Side-chain changes in a minibinder against a Capnocytophaga DUF4288 protein

The target is a DUF4288 domain-containing protein from Capnocytophaga.

Target sequence: MNYYIALVLLETENLVSKVKTYDETTLSIKAFSVEQARELAIKYGKSCEANYKNGLGEDITIHFKQLIDVNQYLRDEYQDSVLELYSRHFEDLNSYSNFEKLYSK

Starting binder sequence: GSLSLDEVIDILAENASDLAQKAHDEIHAALRANPDLTEDDAEDIASDVLMDFADDVAEEYGVDDTSNLEAYVERKLAGMANVIRNALAPR

Structure prediction before any mutation:
């Protein structure tokens, strides 16, 4: 079995105010393949979906927005004082800005 | 015995709205009793709600060791960050 790092994005919306917020969750997944790890990450994200009412009686929804990424964990995290667990490459600043939109609004 | 990851995920998914509502209500009630309630205090309340549910699940399935379930509850608590913040909001 291998270990994977997965990034899952959840979106919460207040259906009255239309305010949206986002939570990125980092998962450690033990799986036989990246395909299985992806399936487990998606299943986890969907298991977080919920609806409830806040203190004002307003409907709040929590919804799985997307699986951001899944990568095999490649290093022992205690080998050095600094361990790179995950990195993402962008061709230029514009590509990075488009990715960053998921965390802005 | 312990629950598989799939079984825990399915049980949590089936109860996600009820757990979110209960955590929200308990945090909101605690805030009324103590207006200085911190986010860490609210996280502890939400954690207790999830762990009580996890203990009920473990009892139902006859599981003596809940350590896997505890780790899963900790990850689920991260997914409840918005519930915690909304319960602490002044409105």
């Amino acid at each position: 079995m291998n270990y994977y790092i997965a990034l899952v994005l959840l979106e919460t919306e207040n259906l009255v105010s239309k305010v949206k917020t986002y939570d990125e969750t980092t998962l450690s997944i033990k799986a036989f393949s990246v395909e299985q790890a992806r399936e487990l990450a998606i299943k986890y994200g969907k298991s977080c979906e919920a609806n409830y009412k806040n203190g004002l009686g307003e409907d709040i929804t929590i919804h799985f927005k997307q699986l951001i990424d899944v990568n095999q964990y490649l290093r022992d995290e205690y080998q050095d004082s600094v361990l790179e667990l995950y990195s993402r490459h962008f061709e230029d600043l514009n590509s990075y800005s488009n990715f960053e939109k998921l965390y802005s609004k | 015995g312990s629950l598989s990851l799939d079984e825990v995920i399915d049980i949590l998914a089936e109860n996600a709205s009820d757990l979110a509502q209960k955590a929200h209500d308990e945090i909101h009630a605690a805030l009324r009793a103590n207006p200085d309630l911190t986010e860490d205090d609210a996280e502890d309340i939400a954690s207790d709600v999830l762990m009580d549910f996890a203990d009920d699940v473990a009892e139902e399935y006859g599981v003596d060791d809940t350590s896997n379930l505890e780790a899963y509850v900790e990850r689920k608590l991260a997914g409840m960050a918005n519930v915690i913040r909304n319960a602490l909001a002044p409105r």

All structures and effects on binding described here are inferred by computation, and none has been measured.

1. The first step changes the binder from D to E at position 64, a loop site with no lasting contact with the target. Predicted affinity is essentially unchanged. The glutamate also stays clear of the target, which probably explains why its extra length matters little. The starting design remains the parent sequence, on which the next change is made.

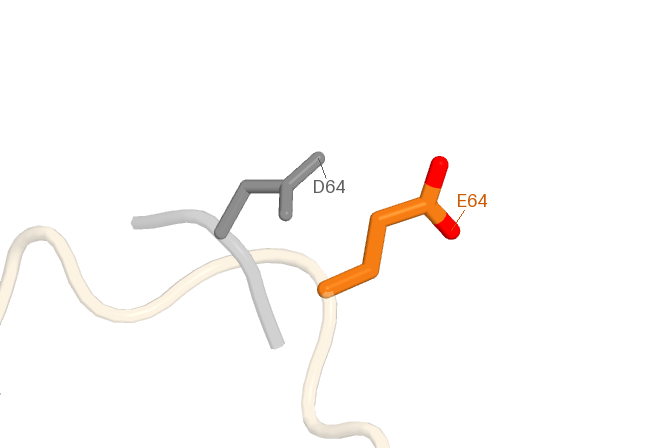
D to E at binder position 64, with the old binder laid onto the new pose, the old side chain gray and the new one orange; target residues, blue in close-ups, are too distant to appear. Only one of the repeated predictions is pictured each time, with dashes for its possible hydrogen bonds; some don't hold up in repeat predictions, and the text doesn't count them.

2. Q changes to Y at position 21, in helix 1, where the glutamine lies against target Y52 and hydrogen bonds to the backbone of target K53. The change is expected to reduce affinity sharply and is dropped. The variant cannot be placed reliably on the target. A rigid, bulky ring may be unable to reproduce the flexible amide's bond to the target strand.

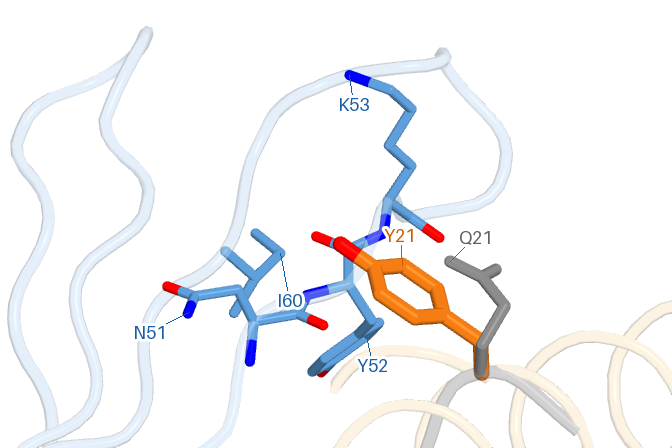
Q to Y at binder position 21, laid onto the earlier design's pose beside target N51, Y52, K53 and I60.

3. S changes to W at position 17, also in helix 1. The serine forms a hydrogen bond with the backbone of target N51. Predicted affinity is far lower, and serine stays. No dependable binding geometry emerges, plausibly because tryptophan removes the hydroxyl and puts a large ring where the helix closely approaches the target.

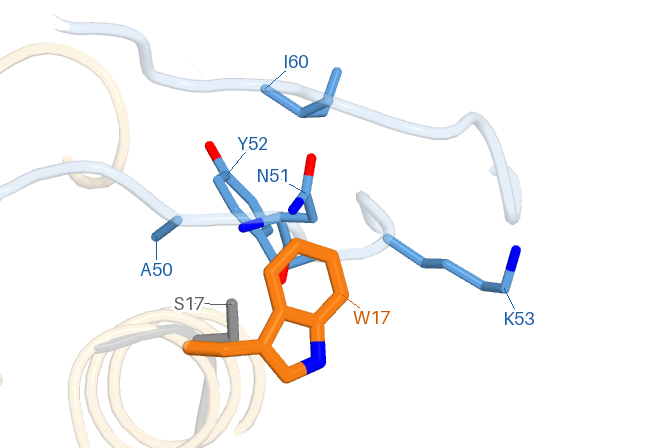
S to W at binder position 17, laid onto the earlier design's pose near target A50, N51, Y52 and K53.

4. In helix 3, N changes to A at position 82, where the asparagine both touches and hydrogen bonds to target T12. The modelled interface improves, and this variant becomes the parent sequence. Alanine keeps the contact without the hydrogen bond. Elsewhere, binder R91 gains a salt bridge to target E58, while binder L5 parts from target L40. The amide's bond may not have repaid the cost of shedding its water, a cost that a methyl group avoids.

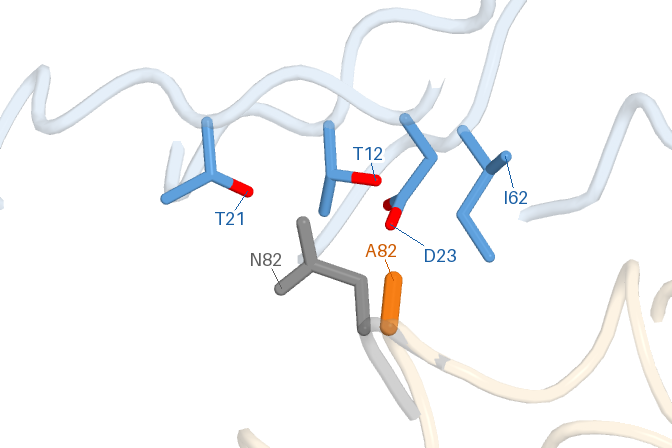
N to A at binder position 82, with target T12, T21, D23 and I62.

5. S changes to M at position 17, where the serine rests against target N51 and bonds to its backbone. Predicted affinity decreases steeply, so the change is discarded. The variant's position on the target is uncertain. Methionine is more flexible than tryptophan, but flexibility apparently cannot make up for added size and a missing hydroxyl.

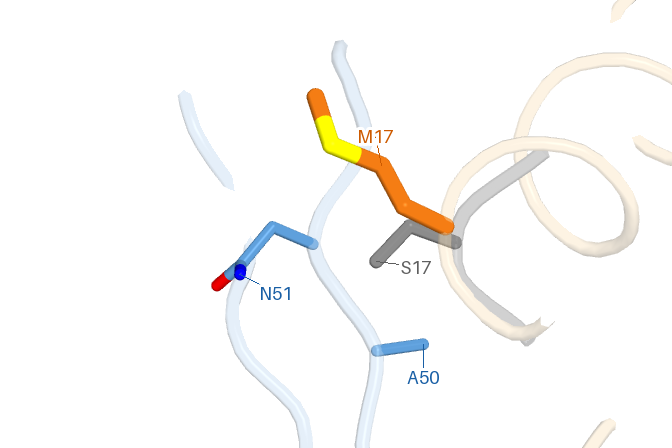
S to M at binder position 17, with target A50 and N51.

6. This step combines H to V at position 24 with R to H at position 91. H24, in helix 1, contacts target Y52 and N54 and hydrogen bonds to the backbone of G55. The binder's terminal R91 touches target L56 and pairs with E58. Together the changes are predicted to diminish binding, and neither is kept. The complex is too uncertain for new contacts to be read. Losing the hydrogen bond or the salt bridge could contribute, but the effects cannot be separated.

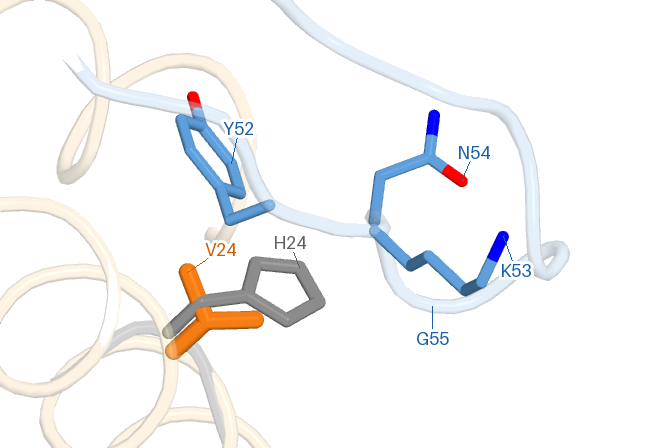
H to V at binder position 24, with target Y52, K53, N54 and G55.

7. S changes to R at position 17, replacing the hydroxyl that bonds to the backbone of target N51. Predicted affinity is much lower, and the parent sequence stands. Again there is no trustworthy arrangement of the two chains. Since arginine can donate hydrogen bonds, the result suggests that a donor here must also be short.

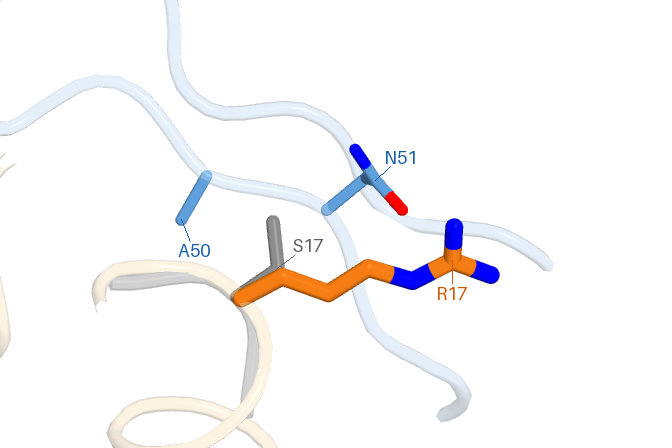
S to R at binder position 17, with target A50 and N51.

8. R changes to V at position 75 in helix 3, where the arginine only grazes target Y44. This is expected to enhance affinity and is carried forward. Valine sits against Y44, and its backbone hydrogen bonds to that residue. Binder Y72 also gains contact with target Y44 and a hydrogen bond to S47, although binder R91 loses target L56 and E58. A compact nonpolar side chain probably lets helix 3 settle more snugly against the target helix.

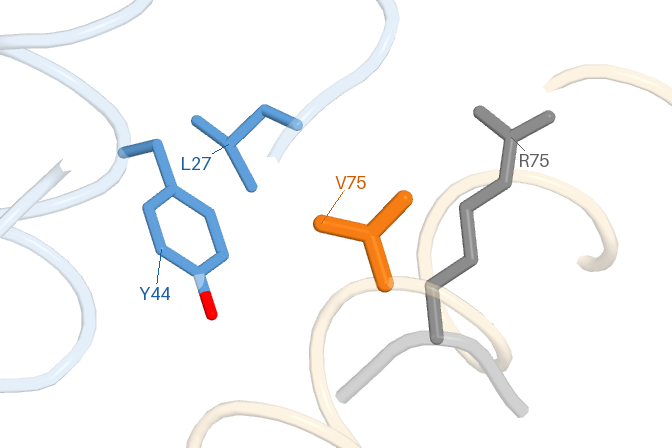
R to V at binder position 75, with target L27 and Y44.

9. Helix 3 takes two changes, K to A at position 76 and P to L at position 90. The lysine hydrogen bonds to the backbone of target S47, and the proline has no persistent partner. Predicted affinity increases, and both changes enter the parent sequence. A76 makes no lasting contact, whereas L90 lies against target N54 and L56. The backbone of binder D6 gains a hydrogen bond to target K43, and binder N86 loses its bond to target Y52. Leucine's cover of the target loop is a plausible cause, though alanine's preference for helices could also help.

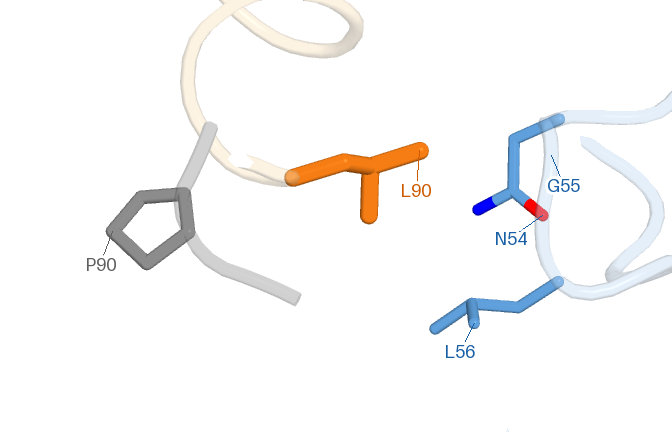
P to L at binder position 90, with target N54, G55 and L56.

10. In helix 1, L changes to F at position 12 and H to Y at position 28. The leucine brushes target S47, and the histidine rests on target G55. The pair is predicted to boost binding and is adopted. F12 and Y28 make much the same contacts as their predecessors, so the contacts do not explain the gain, and neither change can be credited alone.

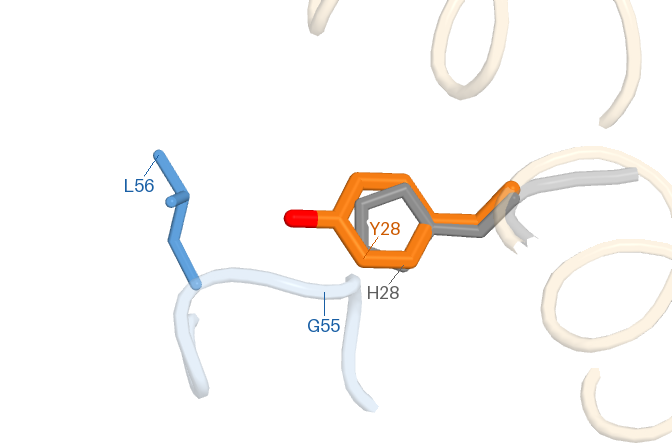
H to Y at binder position 28, with target G55 and L56.

11. V changes to I at position 83, where helix 3 meets target Y52. Predicted affinity holds about level, and valine is retained. Isoleucine keeps the Y52 contact and also reaches target I62. The site seems to have room for another carbon without rewarding it.

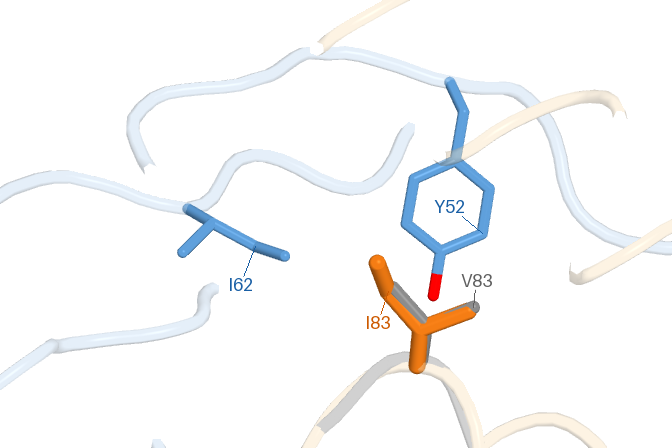
V to I at binder position 83, with target Y52 and I62.

12. This step changes A to N at position 78 and L to Y at position 90, both in helix 3. The alanine lightly touches target T25 and Y44, while the leucine covers target N54 and L56. The modelled interface deteriorates, and the pair is set aside. N78 remains a marginal contact, and Y90 keeps both loop contacts while adding a hydrogen bond to target N54. These contacts do not account for the decline. Asparagine's weaker helix preference or tyrosine's bulk might be responsible.

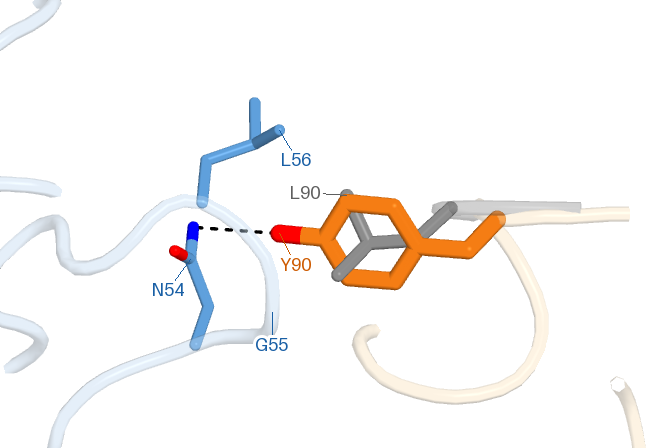
L to Y at binder position 90, with target N54, G55 and L56.

13. D changes to E at position 10 in helix 1, where the aspartate forms a salt bridge with target K43. Little difference in affinity is expected, so the parent sequence stays. Glutamate preserves the bridge and also lies along the lysine, while binder D6 loses its backbone hydrogen bond to it. Either acid appears able to serve here.

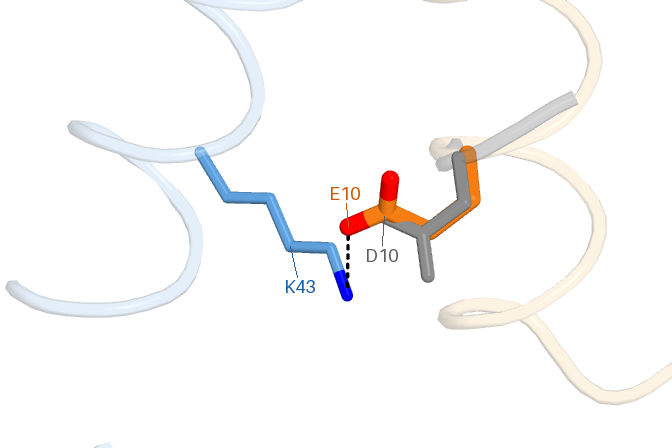
D to E at binder position 10, with target K43.

14. H changes to S at position 24, removing the ring that touches target Y52 and N54 and bonds to the backbone of G55. Predicted affinity is about the same, and the change is not adopted. Serine keeps only the Y52 contact, while binder L90 extends to target G55. The histidine's hydrogen bond thus seems dispensable, so the loss in step 6 may instead reflect valine's branched, nonpolar side chain, the change at position 91, or both.

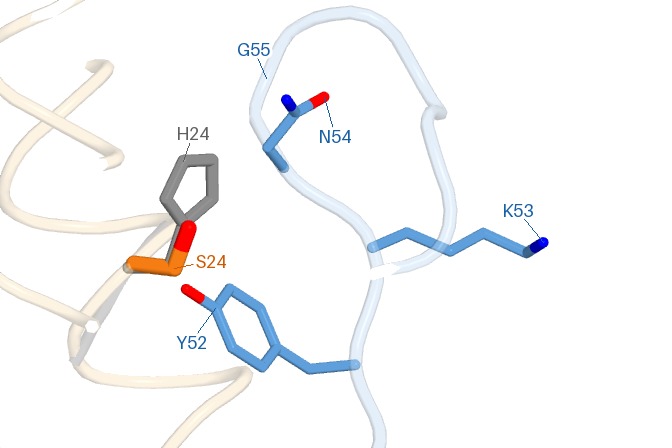
H to S at binder position 24, with target Y52, K53, N54 and G55.

15. G changes to D at position 79 and L to Q at position 90, both in helix 3. The glycine's backbone hydrogen bonds to target Y44, and the leucine contacts target N54 and L56. Predicted affinity decreases greatly, and both changes are dropped. D79 meets target C48, and the backbone bonds from binder positions 75 and 79 to Y44 disappear. Q90 keeps target N54 and bonds to the backbone of G55 but loses L56. A charged side chain at position 79 may disturb a close fit between helices, although the loss of leucine could share the blame.

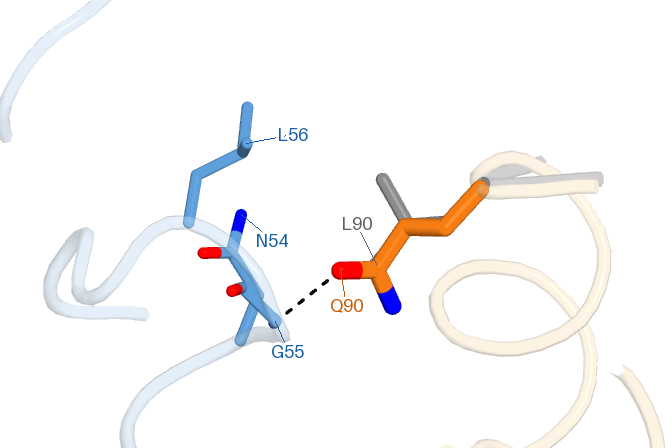
L to Q at binder position 90, with target N54, G55 and L56.

16. R changes to E at position 85 in helix 3, where the arginine forms a salt bridge with target D23. Predicted affinity hardly moves, and arginine stays. The glutamate now places a negative charge near that of D23. Tolerance of this reversal suggests that the pairing contributes little, perhaps because water screens it.

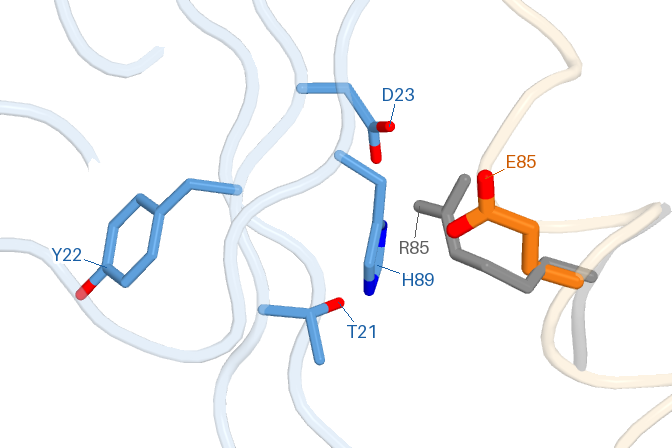
R to E at binder position 85, with target T21, Y22, D23 and H89.

17. A changes to H at position 13 and R to T at position 85. The alanine, in helix 1, sits against target S47, and the arginine pairs with target D23. Modelled binding is comparable to that of the parent sequence, which is kept. H13 retains the S47 contact and adds a hydrogen bond to the backbone of target K46, while T85 has no regular partner. A gain and a loss could cancel, but step 16 suggests that both effects may simply be small.

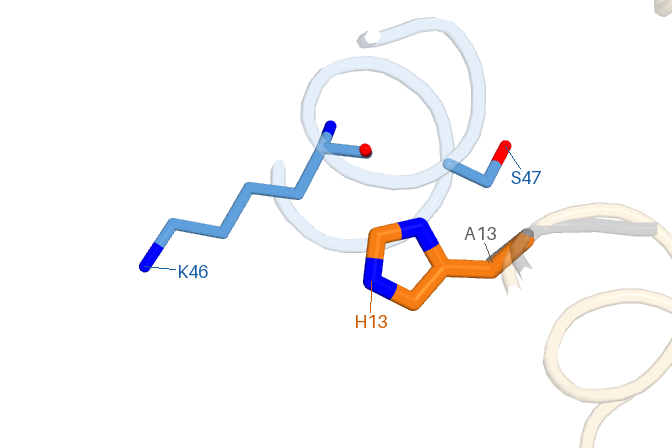
A to H at binder position 13, with target K46 and S47.

The best design overall comes from step 10, and its predicted affinity is far higher than that of the start. It carries L to F at position 12, H to Y at position 28, R to V at position 75, K to A at position 76, N to A at position 82 and P to L at position 90, and its interface is modelled with confidence.

Final binder sequence: GSLSLDEVIDIFAENASDLAQKAHDEIYAALRANPDLTEDDAEDIASDVLMDFADDVAEEYGVDDTSNLEAYVEVALAGMAAVIRNALALR

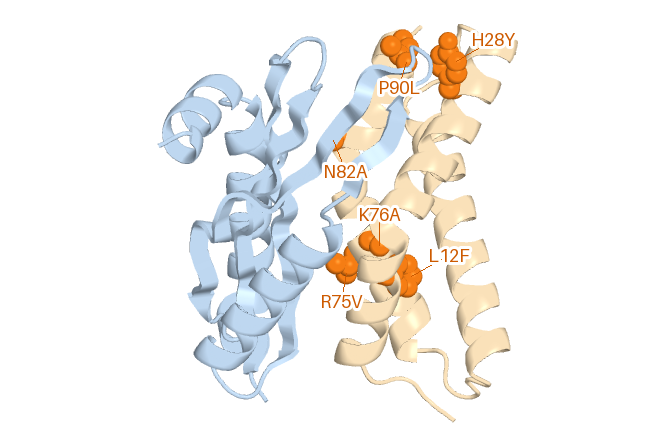
The whole final complex, with the target pale blue, the binder pale orange and the side chains that differ from the start as orange spheres.

The predictions favor a binder whose helices 1 and 3 fit closely against the target from K43 to L56. On helix 1, they favor serine at position 17 and glutamine at position 21, which bond to the backbone of target N51 and K53. Every larger replacement tried at these two sites greatly lowers predicted affinity. Acids at binder positions 6 and 10 pair with target K43, while binder A20, Q21, H24 and V83 surround target Y52. Binder F12 and Y28 are favored as a pair.

On helix 3, the predictions favor compact nonpolar side chains: valine at position 75, which joins binder Y72 against target Y44, and alanine at position 82 against target T12. Alanine at position 76 is favored together with leucine at position 90, which covers the target loop. Polar replacements for binder A78 or G79 are best avoided in combination with loss of that leucine, the only setting in which they were tried. Binder positions 10, 13, 24, 64, 83 and 85 tolerate the changes tested, and an added hydrogen bond or contact does not by itself ensure higher predicted affinity.